Mutating a minibinder against a DUF1273 domain-containing protein

The target was a DUF1273 domain-containing protein from a Clostridiales bacterium.

Target sequence: MIISFFGHSSYVYTIEDENRLLKMIEEVANGQSVDFYLGGYGDFDVLAKHCANQYKQKHIGSKLVFVTPYINEWLDSRKEYIRENYDETIYPELENVPLRYAISKRNEWIIRQSDYIFMFVKTHFGGAYKALIYAEKHKKKYANVFNGDFELY

Starting binder sequence: QTKEERKEAIRFAAKLLLELAKTASDEQLDELKKIEKEAREYVRKKLPSLLDDESDYRFVQARRVIKEREKARQ

All structures and binding effects described here were predicted, not measured.

The first trial, P48L+Y57R, was predicted to lose much of the affinity of the parent, the best design so far. In helix 2, binder Pro48 had only grazed target Arg78 and Tyr81. In helix 3, Tyr57 had hydrogen-bonded to target Glu18 and rested against it and His50. The variant could not be placed reliably. Losing the aromatic ring may have hurt, but the mutations were not separated.

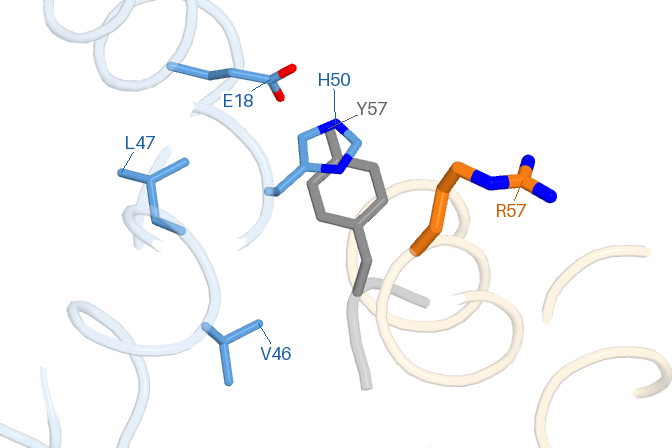
Y57R near target Glu18 and His50, with the old side chain gray, the new one orange and target residues blue. These views use one predicted model apiece and draw its polar contacts as dashes; the discussion ignores those that don't recur across predictions.

R64I showed a computed loss in affinity. Binder Arg64, in helix 3, had hydrogen-bonded to the target's Tyr13 backbone, lain against Thr14 and Ile15, and formed a salt bridge with Glu18. Isoleucine can make neither polar interaction, and no dependable binding mode emerged.

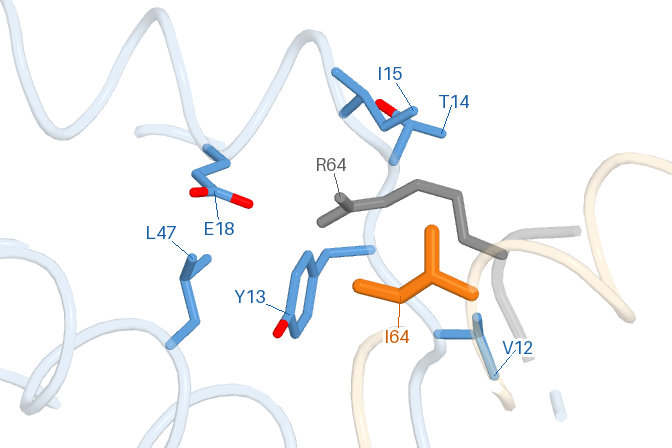
R64I near target Tyr13, Thr14, Ile15 and Glu18.

R64S, built from the same parent, was modelled as the weaker binder, with an uncertain placement. Serine can hydrogen-bond, but it is uncharged and probably too short to span the target's Tyr13 backbone and Glu18.

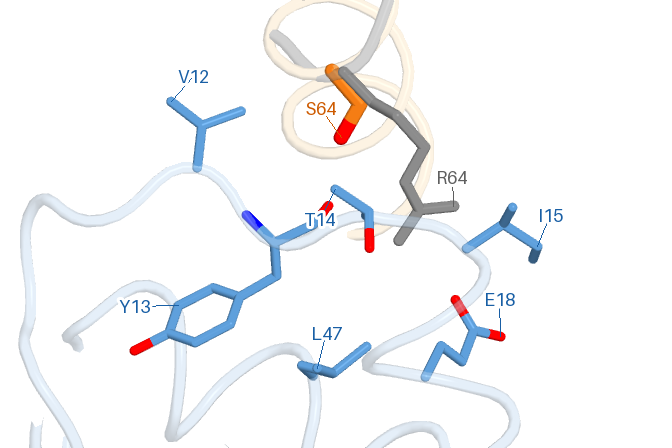
R64S laid onto the earlier design's pose, near target Tyr13 and Glu18.

R64F was predicted to be unfavorable, again without a trustworthy pose. Phenylalanine offers ample surface for packing, so bulk apparently could not replace arginine's charge and hydrogen bonding.

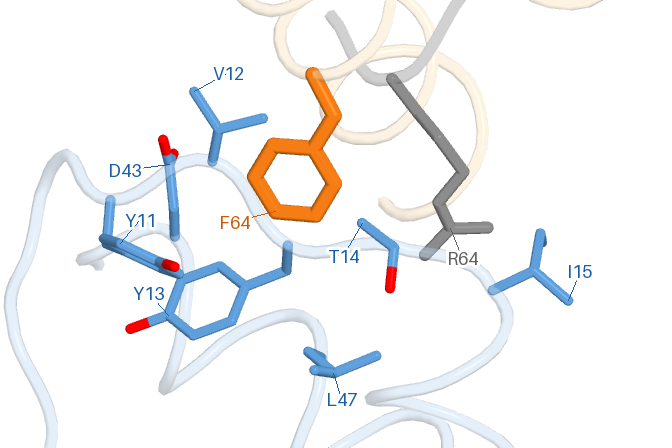
R64F near target Tyr13, Thr14, Ile15 and Asp43.

The binder with R44Y was a weaker predicted hit than the parent. Its helix 2 Arg44 had formed a salt bridge with target Asp43. A neutral, rigid ring may suit this acidic spot poorly, though the complex was too uncertain to tell.

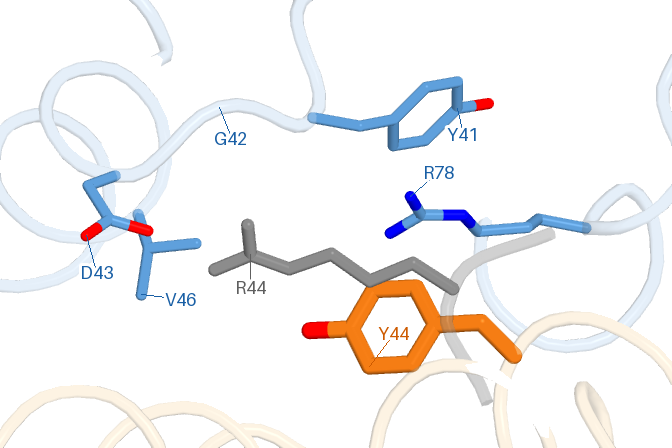
R44Y near target Tyr41 and Asp43.

The computed affinity of D56Y came out far behind the parent's. Binder Asp56, in helix 3, had sat against target Val46. No reliable pose showed what tyrosine did there, but its ring may have been too bulky.

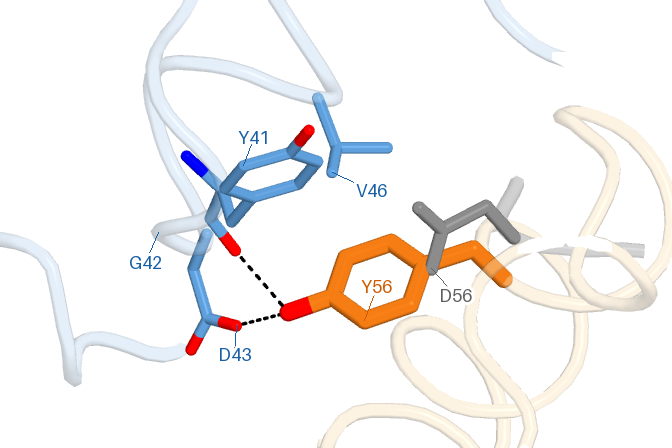
D56Y near target Asp43 and Val46.

R63N was predicted to keep roughly the parent's affinity. Binder Arg63, in helix 3, had formed a salt bridge with target Asp43, whereas asparagine leaned on target Val12. Binder Pro48 also settled against target Arg78. The new packing may have offset the lost charge pair, but the parent was retained.

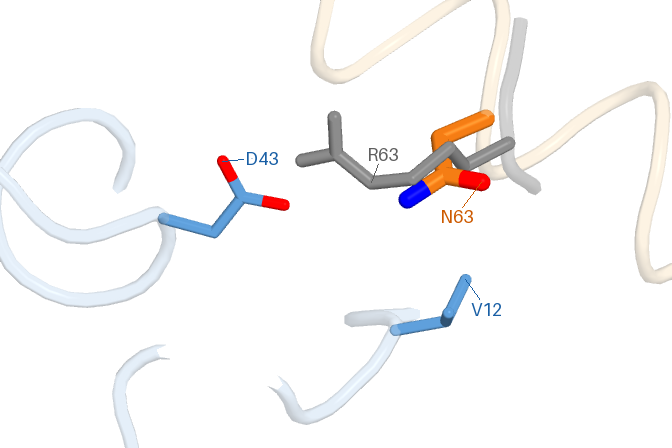
R63N near target Val12 and Asp43.

K67H brought a modelled gain in affinity and was carried forward. Toward the end of helix 3, binder Lys67 had touched target Val12 and hydrogen-bonded to its backbone. Histidine kept only the packing. A compact ring may suit valine better than a flexible, charged chain does, but the contacts alone did not explain the gain.

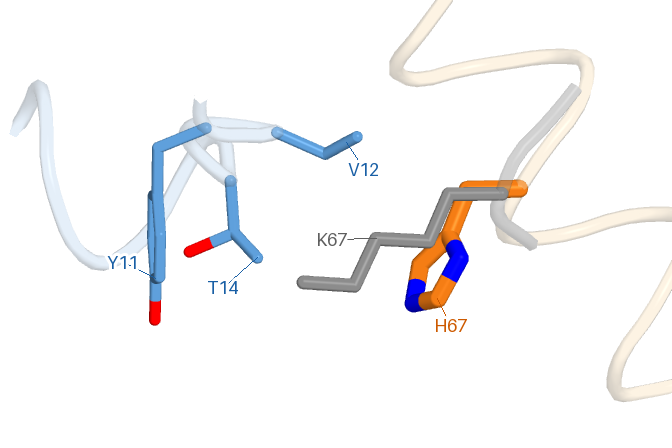
K67H near target Tyr11, Val12 and Thr14.

R64I, rebuilt on the K67H parent, was predicted to be much the weaker binder and had no reliable pose. With the Lys67 hydrogen bond already gone, the binder may have depended more heavily on Arg64 to hold the target's loop around Tyr13.

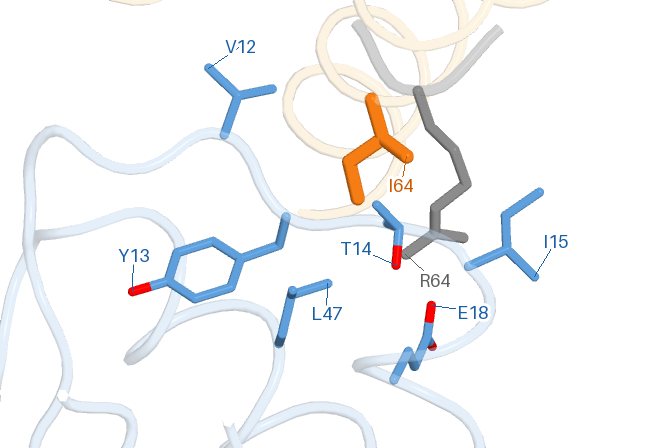
R64I near target Val12, Tyr13, Ile15 and Glu18.

K3R was computed to be favorable and joined K67H in the parent. Binder Lys3, in helix 1, had formed a salt bridge with target Glu80. Arginine kept that pairing, packed against Glu80 and also bridged to Glu84. Its broad guanidinium group probably suited acids spaced one helical turn apart.

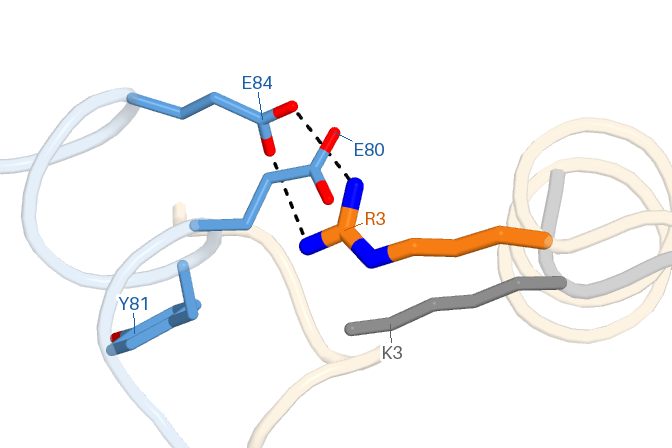
K3R near target Glu80, Tyr81 and Glu84.

The binder with D52G was a weaker modelled hit than the parent. Its Asp52, in the loop before helix 3, had only brushed target Asn85. Glycine made a backbone hydrogen bond to target Lys49, and binder Leu51 met target Tyr41. Binder Glu4 also escaped the like charge of target Glu84. However, binder Arg3 lost its bridge to Glu84, and binder Asp53 stopped packing on Lys49. A more flexible loop may have shifted the interface at a net cost.

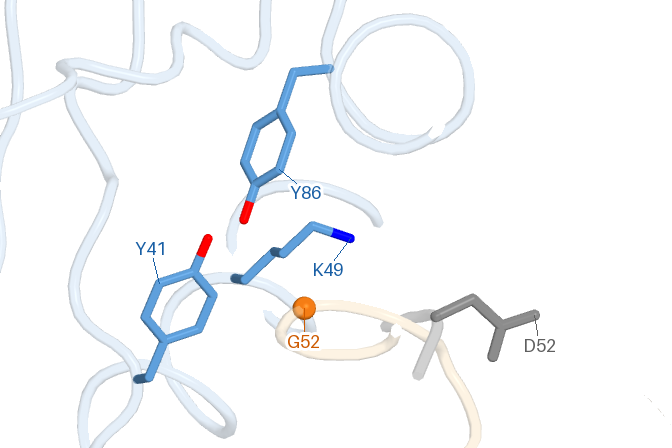
D52G near target Tyr41 and Lys49, with the old binder laid onto the new pose.

The predicted affinity of R40E+R64E fell far behind, and the pose was unresolved. Binder Arg40, in helix 2, had been in marginal contact with target Asp43, while Arg64 had bonded to target Glu18 and the backbones of Tyr13 and Thr14. Both reversals put negative charge near target acids, so either could have caused repulsion.

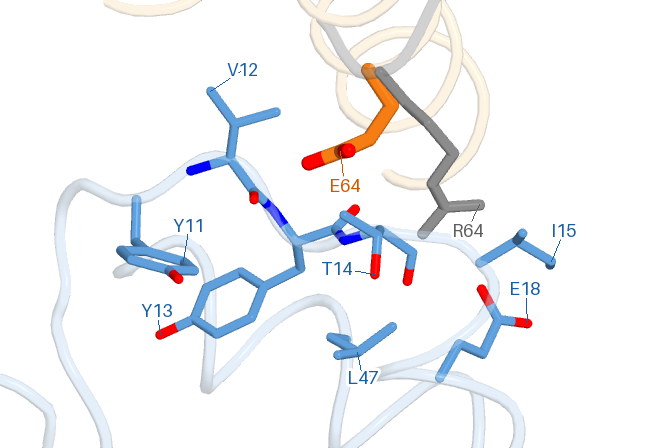
R64E laid onto the earlier design's pose, near target Tyr13, Thr14 and Glu18.

D56L+R64K was predicted to lose affinity sharply and gave no dependable pose. Leucine removed the binder's acid beside target Val46. Lysine preserved the charge facing target Glu18 but lacks arginine's forked hydrogen-bonding group. Either mutation might have been responsible.

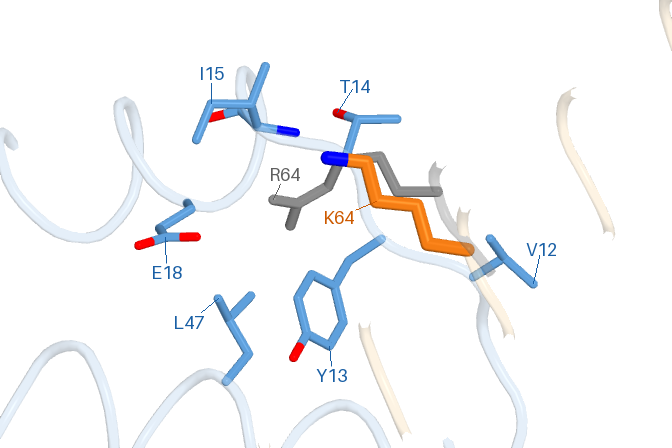
R64K near target Tyr13, Thr14 and Glu18.

L51W showed little change in computed affinity and was not kept. Binder Leu51, in the loop, had skimmed target Tyr81, whereas tryptophan nestled against both Tyr41 and Tyr81. Binder Pro48 also met target Arg78. Meanwhile, binder Arg44 traded its bridge to target Asp43 for a hydrogen bond to the Tyr41 backbone, and binder Glu68 approached the like charge of target Glu16. These changes may have cancelled out.

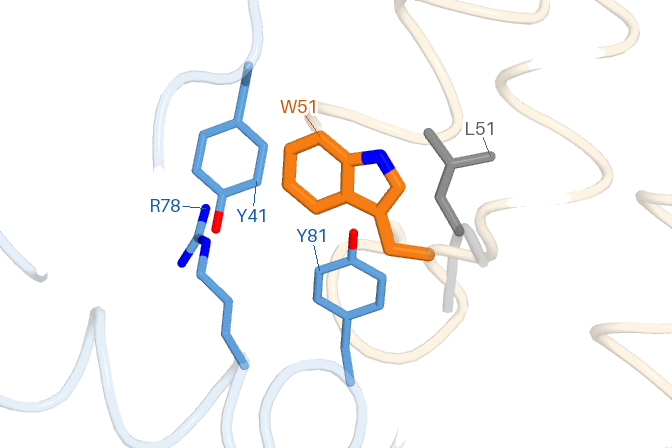
L51W near target Tyr41, Arg78 and Tyr81.

D52E+Y57W was modelled as a weaker binder than the parent. Binder Trp57 extended the packing from target Glu18 and His50 to Val46 and Leu47, but lost tyrosine's hydrogen bond to Glu18. Binder Glu52 came close to target Glu84, which lost its bridge to binder Arg3. The polar costs may have outweighed the packing, though neither mutation was tested alone.

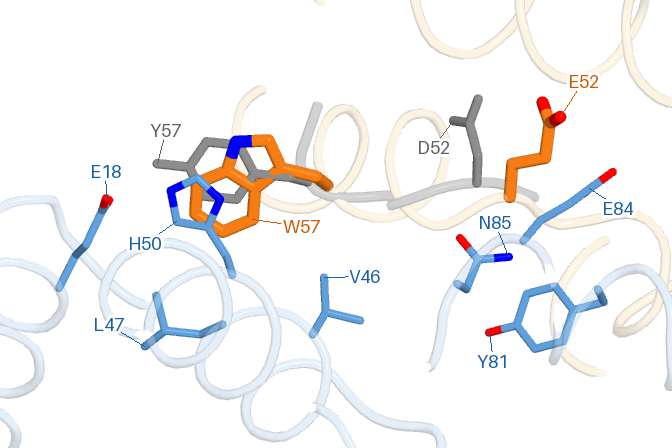
Y57W+D52E near target Glu18, Val46, Leu47, His50 and Glu84.

P48I+D56E was predicted to be strongly favorable and was adopted. Binder Ile48 lay against target Tyr41, replacing proline's faint contact with Arg78 and Tyr81. Binder Glu56 stayed on target Val46 and, being longer than aspartate, formed a salt bridge with target Lys49. Binder Asp53 left Lys49 to hydrogen-bond with target His50. The binder's Leu51 backbone also bonded to target Asn85, and its Arg63 met target Val12, while its Val60 left Val46. Nonpolar packing and the new charge pairing may both have helped, but their shares were unknown.

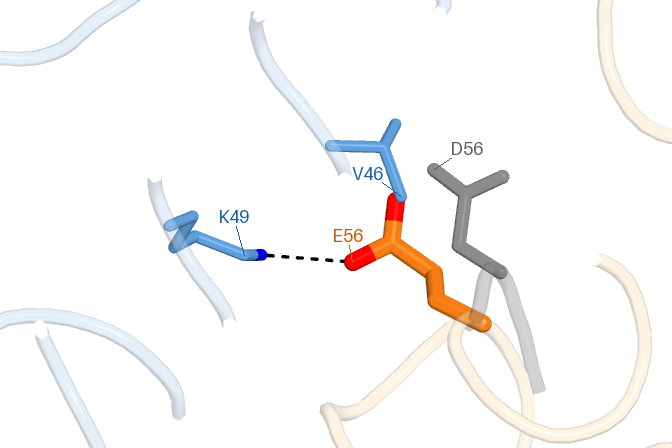
D56E near target Val46 and Lys49.

The best design overall was K3R+P48I+D56E+K67H, with a confidently modelled interface and far better predicted binding than the start.

Final binder sequence: QTREERKEAIRFAAKLLLELAKTASDEQLDELKKIEKEAREYVRKKLISLLDDESEYRFVQARRVIHEREKARQ

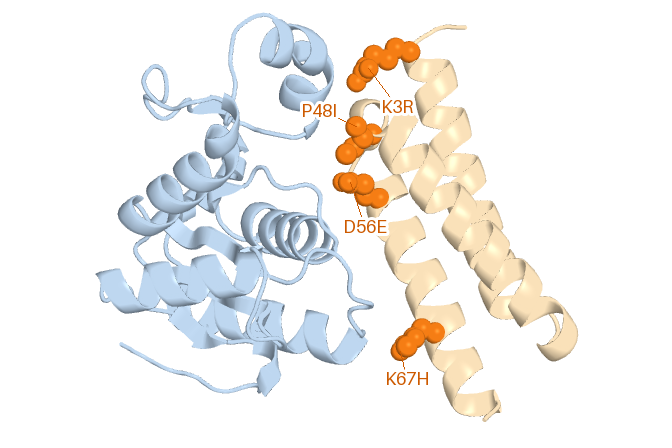
The final complex, with the target pale blue, the binder pale orange and the mutated side chains as orange spheres.

The predictions favored a binder that met this target's acids with positive charge. The clearest preference was for Arg64, which engaged target Glu18 and the backbones of Tyr13 and Thr14. Arginine also suited binder position 3, facing target Glu80 and Glu84, and position 44, facing Asp43. Binder Arg63 was more replaceable. Elsewhere, the predictions favored histidine at position 67 against target Val12 and, as a pair, nonpolar Ile48 against target Tyr41 with acidic Glu56 reaching target Lys49. Binder Tyr57, which combined packing with a hydrogen bond to target Glu18, appeared worth keeping, although it was only changed alongside other residues.

The predictions argued against replacing binder Arg64, putting tyrosine at position 44 or 56, or putting glycine at position 52. Less conclusively, they discouraged new acids near the target's own. Extra aromatic packing, at position 51 or 57, brought no predicted gain in variants that also lost polar contacts.